The target was the TonB C-terminal domain-containing protein from a Deltaproteobacteria bacterium.

Target sequence: MKLKESLQDLGIPEQTPLSKTKEITDTNSLQRKRIAQLAGAEYNVHIRNQIKAKNMRKSSKLGGYPAEVFVRVRLKIIASGEIIEYEFINKSGFPSFDQAAELAVRNAVLDPLPQALAQNPPYIVLIRIVPQN

Starting minibinder: DDDDDDDDDLNEEEYESMMRMFLEDLEESPDMPPALRASARSLVRKYRENGFTEDDDEELLSILRDMRRFYEEALRRAQA

The predicted pose of the binder on its target:
Amino acid sequence: MKLKESLQDLGIPEQTPLSKTKEITDTNSLQRKRIAQLAGAEYNVHIRNQIKAKNMRKSSKLGGYPAEVFVRVRLKIIASGEIIEYEFINKSGFPSFDQAAELAVRNAVLDPLPQALAQNPPYIVLIRIVPQN
Amino acid sequence: DDDDDDDDDLNEEEYESMMRMFLEDLEESPDMPPALRASARSLVRKYRENGFTEDDDEELLSILRDMRRFYEEALRRAQA
Repeated sequence: MKLKESLQDLGIPEQTPLSKTKEITDTNSLQRKRIAQLAGAEYNVHIRNQIKAKNMRKSSKLGGYPAEVFVRVRLKIIASGEIIEYEFINKSGFPSFDQAAELAVRNAVLDPLPQALAQNPPYIVLIRIVPQN
Repeated sequence: DDDDDDDDDLNEEEYESMMRMFLEDLEESPDMPPALRASARSLVRKYRENGFTEDDDEELLSILRDMRRFYEEALRRAQA
């Protein structure tokens, strides 16, 4: 209680304004992080659909498999949307599905990277390719 | 049959991450427009009750875009 003299002399209530300053700074930082996260999530959903759409135009070779079948592919995407490198992480257990997934990736035409992702190309993303049932 | 028990579906991890992000934003963003808040809450409920397939991606994209625009507008106001 020896500090009560200082606080009362200054007329400052025990409520400290420091938490208000941190809140304002944290709000702007949160907004920037959320914008980037949401832009990334939008793009990731979008490209998964774009890979699927290409497969539908060429053939339905991603169809006719059990729903739990999948492969994961790591993509490197530059600002134009071009896939400059891809790596399949696993095999599905169905070689025909694996081959169709690779063709879908090779033939994909992706949208350009959104501005939030274009700062540090290439954009590296892991996506799942699942059957079209 | 038993399609709703496939925790090994890697798309499910992505959907769960997005739903968790929506729940956090619903709790932490009181300024979110009521219509957007209602849409996000409805989508999270739909996910919890039924899960998602790729047929749900259109609605998901719409809400992701609207939430991004909400934060972009909020940031623009804070910078003005």

All structures and binding changes here were computed from models of the interface, and none was measured.

## Mutant 1: Asp25 to Phe

Changing Asp25 to Phe, in the binder's first helix, was predicted to strengthen binding. The aspartate had formed a salt bridge with target Arg34. The ring lay against that arginine and also reached target Gln37 and Leu38, while binder Glu28 replaced Glu24 as a charge partner for Arg34. Covering more nonpolar surface, with a neighbour handling the charge, probably explained the gain. This mutant became the running best.

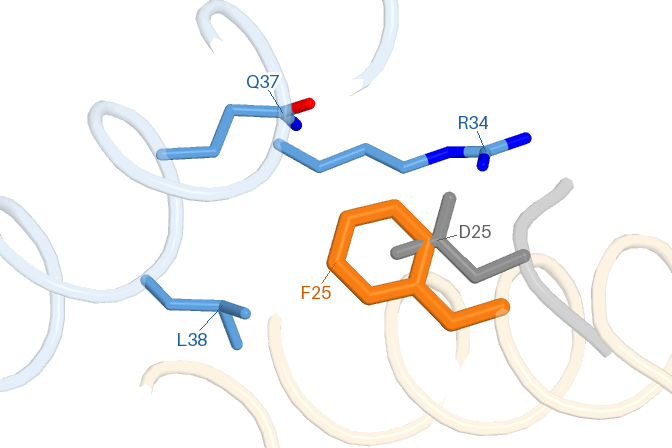
Binder Asp25 to Phe, with the old side chain in gray, the new one in orange, and target Arg34, Gln37 and Leu38 in blue. Each close-up shows one of several predicted models, with close polar atoms joined by dashes; the text goes by what most predictions agree on, which may be fewer bonds.

## Mutant 2: Met67 to Asp

Predicted affinity fell sharply with Met67 to Asp, in the binder's third helix. Methionine had rested against target Leu38. The mutant could not be placed reliably on the target, so its contacts were unknown, but burying a carboxylate beside a leucine would probably be costly.

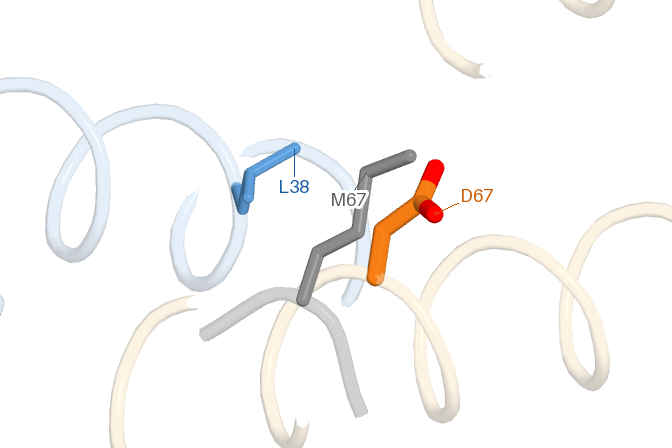
Binder Met67 to Asp, with target Leu38.

## Mutant 3: Met18 to Leu

Met18 to Leu, in the first helix, was predicted to be neutral and was not kept. Methionine had spanned target Ala41 and Val45, whereas the shorter leucine only grazed Ala41. The interface apparently tolerated that loss of reach.

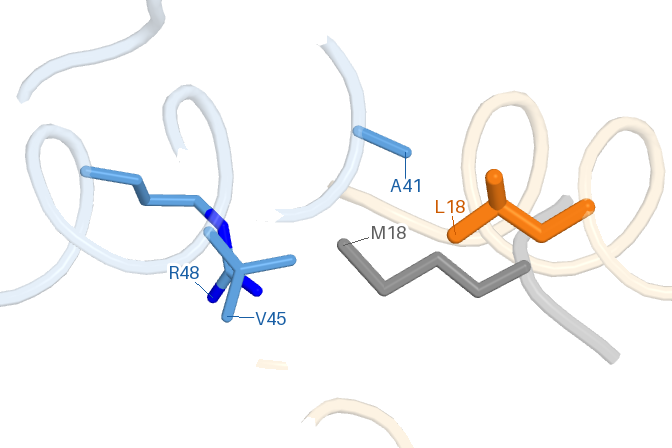
Binder Met18 to Leu, with target Ala41, Val45 and Arg48.

## Mutant 4: Asp7 to Ala

Asp7 to Ala, in the binder's acidic N-terminal tail, left predicted affinity about the same. Aspartate had only brushed target Pro131, and alanine made no lasting contact, so little seemed to be at stake. Asp7 stayed.

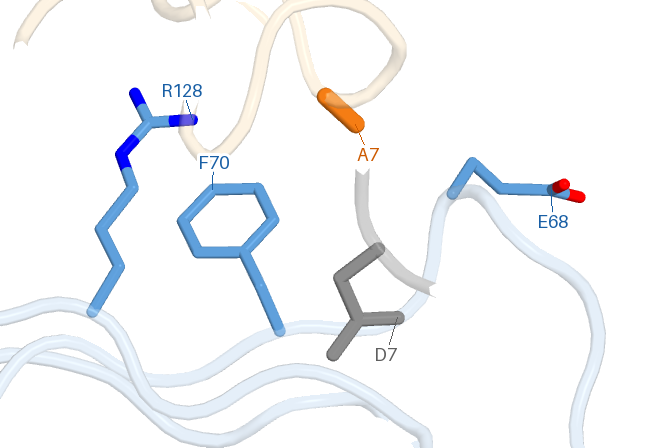
Binder Asp7 to Ala, with the old binder overlaid on the new pose and target Glu68, Phe70 and Arg128 shown.

## Mutant 5: Glu54 to Met

In silico, Glu54 to Met in the third helix roughly matched the running best and was set aside. Glutamate had made marginal contact with target Lys52, and methionine found no stable partner. The binder also settled into a different position, without evident cost.

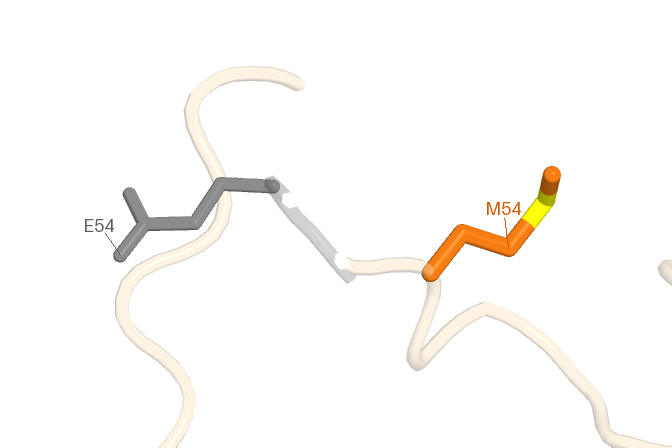
Binder Glu54 to Met, with the old binder overlaid on the new pose.

## Mutant 6: Leu61 to Ile

Leu61 to Ile, in the third helix, was expected to leave affinity essentially unchanged. Both isomers sat against target Glu42, Val45 and His46, suggesting that this patch accepted either branching pattern. Binder Arg65 traded a backbone hydrogen bond for a salt bridge with target Glu42, and binder Arg68 lost its packing against that glutamate. Leucine was retained.

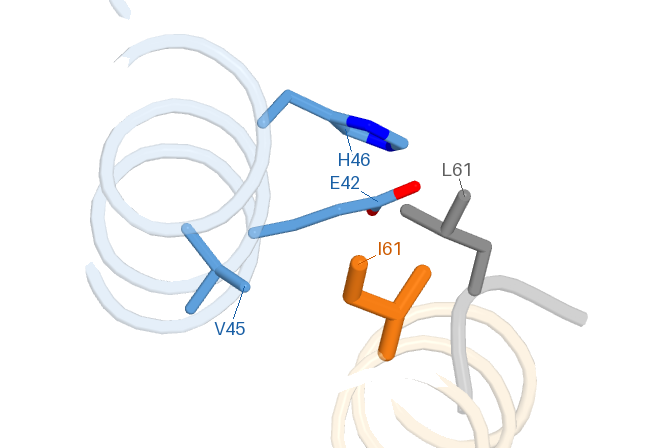
Binder Leu61 to Ile, with target Glu42, Val45 and His46.

## Mutant 7: Positions 25, 65 and 74

Phe25 to Tyr, combined with Arg65 to Met and Ala74 to Glu in the third helix, was predicted to be neutral. Tyrosine still covered target Arg34 and Leu38, and it hydrogen-bonded to Gln37. Met65 lost the arginine's backbone hydrogen bond with target Glu42, while position 74 remained at the fringe of target Gln31. Small effects may have cancelled, and none of the mutations was kept.

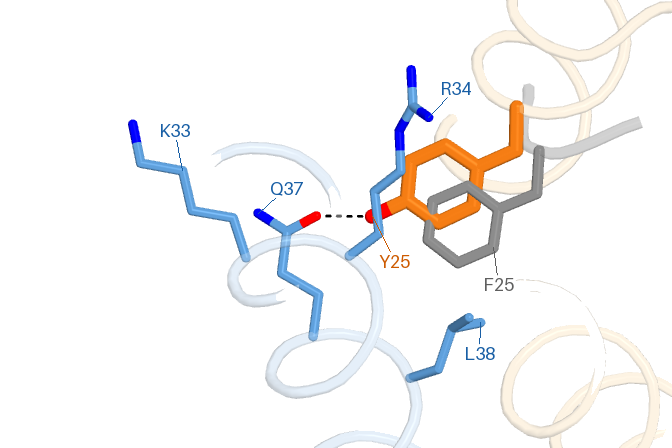
Binder Phe25 to Tyr, with target Lys33, Arg34, Gln37 and Leu38.

## Mutant 8: Positions 4, 11 and 72

Asp4 to Gly and Asn11 to Thr in the tail, with Glu72 to Lys in the third helix, were predicted to weaken binding. Position 4 stayed free of the target, position 11 still skimmed target Arg48, and position 72 still met target Ile35. The rearrangement around target Glu42 matched that in neutral mutant 6, so the contacts did not explain the loss. A lysine near this arginine-rich target helix might have been unfavorable, but it was not tested alone.

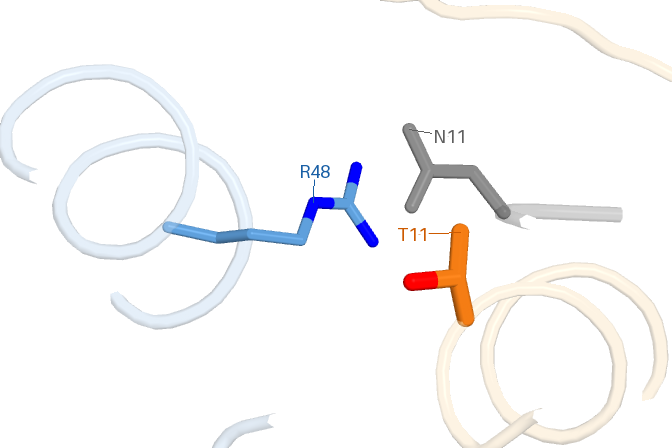
Binder Asn11 to Thr, with target Arg48.

## Mutant 9: Asp4 to Glu

Predicted affinity held steady with Asp4 to Glu, which was not adopted. The mutation lengthened a tail side chain while preserving its charge, and neither residue engaged the target consistently.

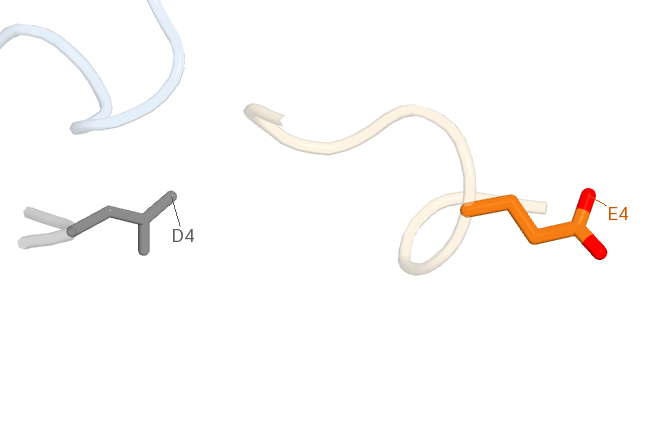
Binder Asp4 to Glu, with the old binder overlaid on the new pose.

## Mutant 10: Asp4 to Val

Asp4 to Val was also predicted to be neutral. Valine, like aspartate, formed no persistent contact, suggesting that charge mattered little at this tail position. The running best still carried only Asp25 to Phe.

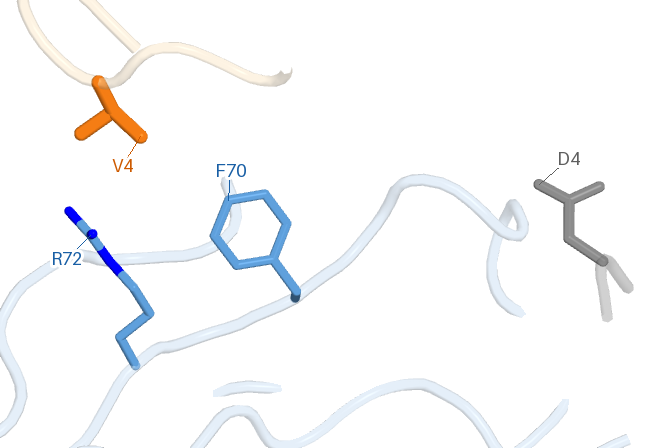
Binder Asp4 to Val, with the old binder overlaid on the new pose and target Phe70 and Arg72 shown.

## Mutant 11: Positions 3, 5 and 25

A mutant combining Asp3 to Ile, Asp5 to Glu and Phe25 to Leu outperformed the running best in silico. Neither tail position held on to the target before or after. Leu25 kept the contacts with target Arg34 and Leu38 but gave up Gln37, so an aromatic ring appeared unnecessary there. No new contact explained the gain, and no single mutation could be credited. All three were carried forward as the new running best.

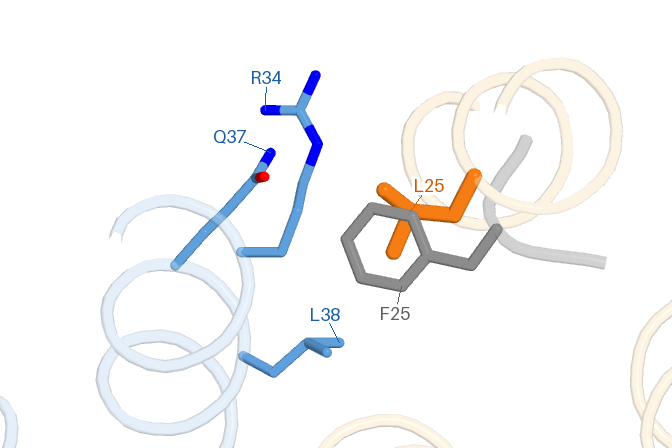
Binder Phe25 to Leu, with target Arg34, Gln37 and Leu38.

## Mutant 12: Leu64 to Val

Leu64 to Val, in the third helix, was expected to reduce affinity. Leucine had fitted against target Ala41 and Glu42, whereas valine met target Leu38 instead. Binder Met18 also lost target Ala41, and binder Leu61 lost target His46. The shorter, beta-branched side chain probably seated less well on the target helix.

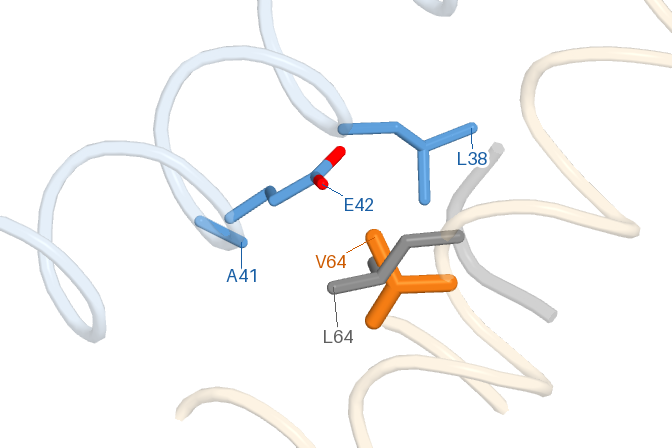
Binder Leu64 to Val, with target Leu38, Ala41 and Glu42.

## Mutant 13: Positions 14, 42 and 64

Glu14 to Leu, Ser42 to Ala and Leu64 to Ile, one in each binder helix, were predicted to be strongly deleterious together. Glu14 had lightly touched target Asn44 and Arg48, and leucine settled against Asn44 alone. Binder position 42 stayed off the interface. Ile64 kept target Ala41 and Glu42 and added Leu38.

Elsewhere, binder Leu10 lost target Val130, and binder Arg68 lost its packing with target Ala39 and Glu42. Those losses may have contributed, but the effects of the three mutations could not be separated here.

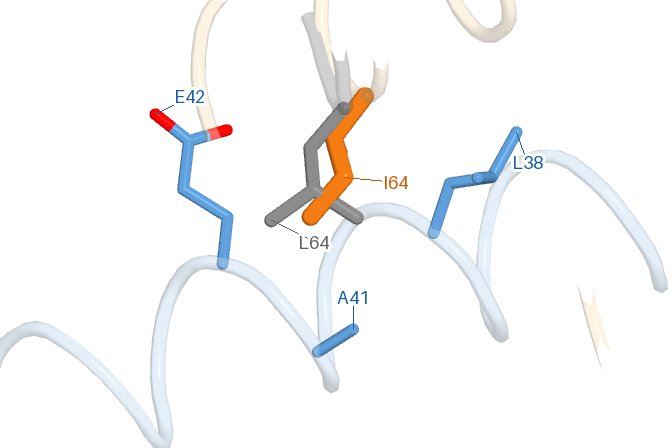
Binder Leu64 to Ile in the triple mutant, with target Leu38, Ala41 and Glu42.

## Mutant 14: Leu64 to Ile

With Leu64 to Ile alone, predicted affinity fell, though less steeply than in mutant 13. Isoleucine kept target Ala41 but exchanged Glu42 for Leu38, and binder Leu61 again lost target His46. The same swap had been neutral at position 61, so position 64 appeared more sensitive to shape. The milder drop also implied that Glu14 to Leu, Ser42 to Ala or both had added to the previous loss.

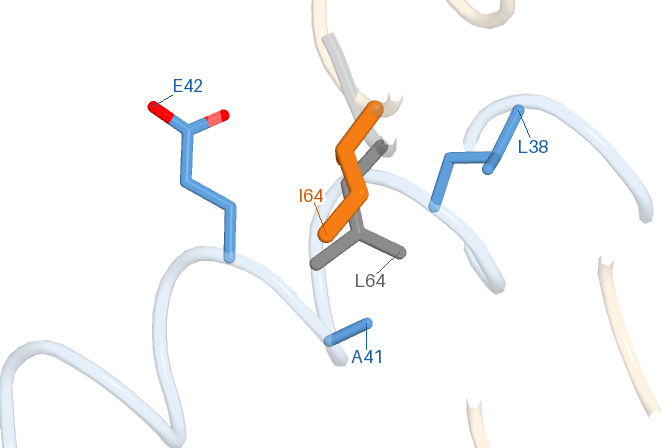
Binder Leu64 to Ile alone, with target Leu38, Ala41 and Glu42.

## Mutant 15: Positions 25, 64 and 68

The combination of Leu25 to Arg, Leu64 to Phe and Arg68 to Ile underperformed in silico. Arg25 preserved the leucine's contacts but brought a positive charge close to target Arg34. The bulkier Phe64 added target Leu38 to its contacts. Ile68 kept target Leu38 and Ala39 but lost Ile35 and the salt bridge to Glu42, and the whole binder moved. Repulsion, crowding and the missing ion pair were all plausible causes.

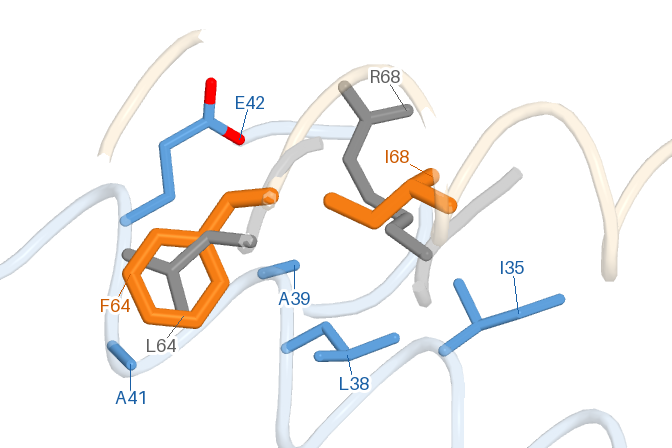
Binder Arg68 to Ile and Leu64 to Phe, with target Ile35, Leu38, Ala39, Ala41 and Glu42.

## Mutant 16: Positions 21, 67 and 72

Met21 to Ser, Met67 to Ala and Glu72 to Lys were predicted to weaken binding greatly. From the first helix, Met21 had reached target Gln37 and Leu38, and serine held neither. Ala67 still met target Leu38, and Lys72 still met target Ile35. The binder repositioned, bringing its Phe22 against target Leu38. Thinner nonpolar cover around that leucine was a likely cause, although the charge reversal, shared with mutant 8, could have contributed.

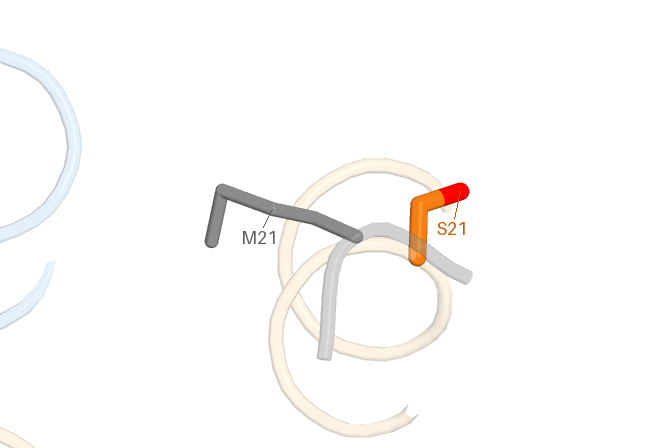
Binder Met21 to Ser, with the old binder overlaid on the new pose.

## Mutant 17: Positions 14, 61 and 67

Glu14 to Gln, Leu61 to Ile and Met67 to Ile were expected to reduce affinity substantially. Gln14 gained a hydrogen bond to target Arg48, Ile61 kept the leucine's partners, and Ile67 still touched target Leu38, so the contacts offered little explanation. Since Leu61 to Ile had been neutral earlier, suspicion fell on positions 14 and 67, both altered in other mutants with large predicted losses.

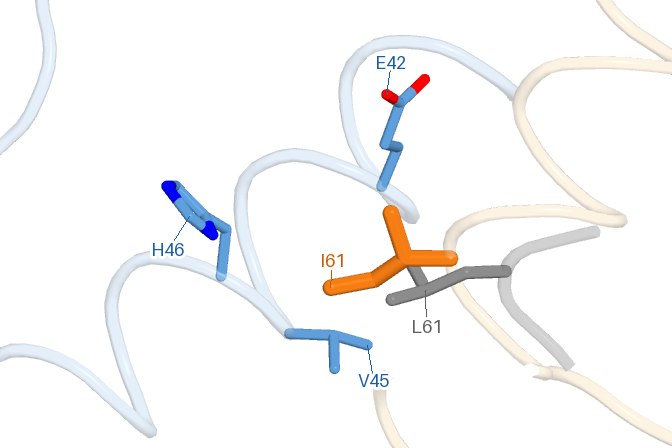
Binder Leu61 to Ile in the triple mutant, with target Glu42, Val45 and His46.

## Mutant 18: Positions 28, 65 and 71

Together, Glu28 to Asp, Arg65 to Lys and Tyr71 to His were predicted to be deleterious. Asp28 preserved the salt bridge to target Arg34, and position 65 remained marginal to target Glu42. In the third helix, His71 kept target Arg34 and Ile35 and hydrogen-bonded to Gln31, but lost the tyrosine's contact with Leu38. Binder Leu75 also lost target Arg32. The smaller, more polar ring may have covered this patch less well, though no mutant isolated it.

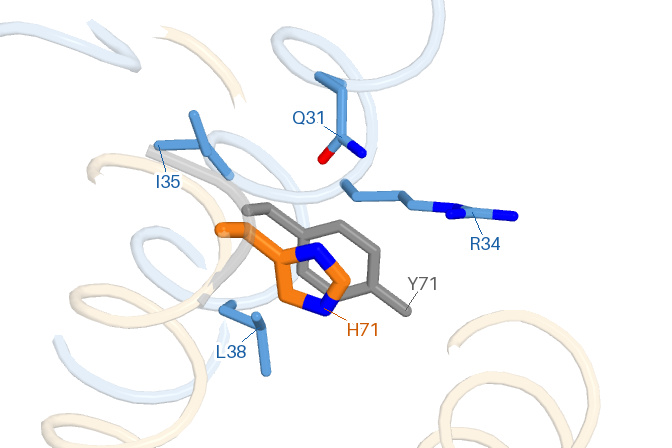
Binder Tyr71 to His, with target Gln31, Arg34, Ile35 and Leu38.

## Mutant 19: Asp8 to Glu

Asp8 to Glu, in the tail, made no clear difference to predicted affinity and was not kept. Aspartate had lacked a regular partner, and the longer glutamate only just reached target Arg72. Binder Leu10 lost target Val130, a contact that therefore seemed dispensable.

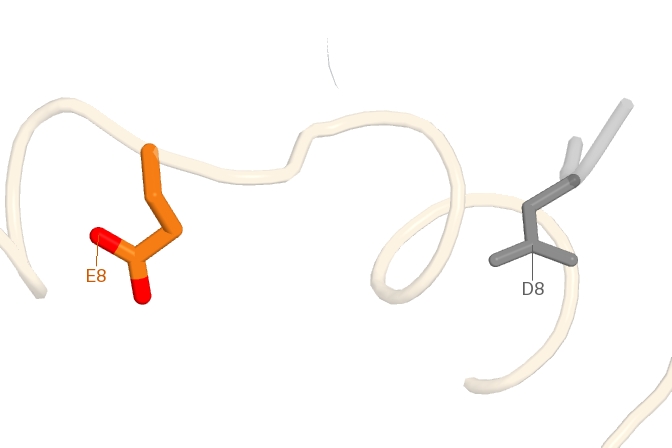
Binder Asp8 to Glu, with the old binder overlaid on the new pose.

## What the predictions favored

Mutant 11 was the best design overall and outperformed the starting binder in silico, with a confidently modelled interface. Its net mutations were Asp3 to Ile, Asp5 to Glu and Asp25 to Leu.

Final sequence: DDIDEDDDDLNEEEYESMMRMFLELLEESPDMPPALRASARSLVRKYRENGFTEDDDEELLSILRDMRRFYEEALRRAQA

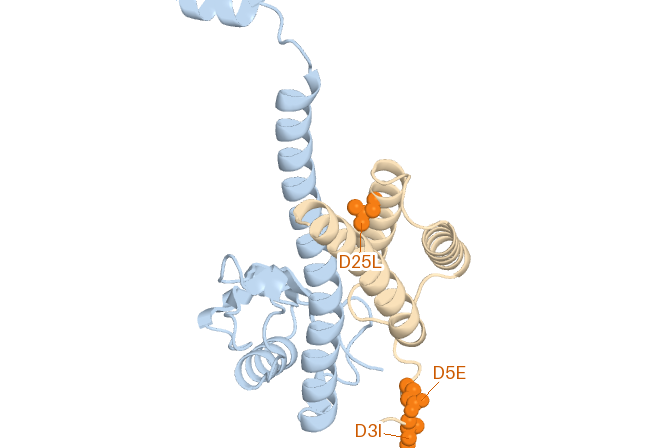
The final complex, with the target in pale blue, the binder in pale orange and the side chains that differ from the start as orange spheres.

The predictions favored two binder helices laying nonpolar side chains along the target helix, especially around target Leu38. Binder Met21, Leu25, Met67 and Tyr71 surrounded that residue. Position 25 did well with Phe, Tyr or Leu, and every mutant that replaced Met67 fared far worse, although only aspartate was tested alone. Further along, binder Leu64 suited target Ala41 and Glu42 better than Val or Ile did, while position 18 accepted Met or Leu and position 61 accepted Leu or Ile.

Complementary charges bordered this core in the best model. Binder Glu28 paired with target Arg34, binder Arg68 with target Glu42, and binder Glu13 with target Arg72 and Arg128, though none of these pairs was tested in isolation. Binder Glu54, opposite target Lys52, appeared replaceable, as did the tail aspartates that were mutated singly.

The predictions argued most directly against aspartate at binder positions 25 and 67 and against beta-branching at 64. More tentatively, from combined mutations, they disfavored positive charge at 25 or 72, smaller side chains at 21, 67 or 71, and replacement of Glu14 or Arg68.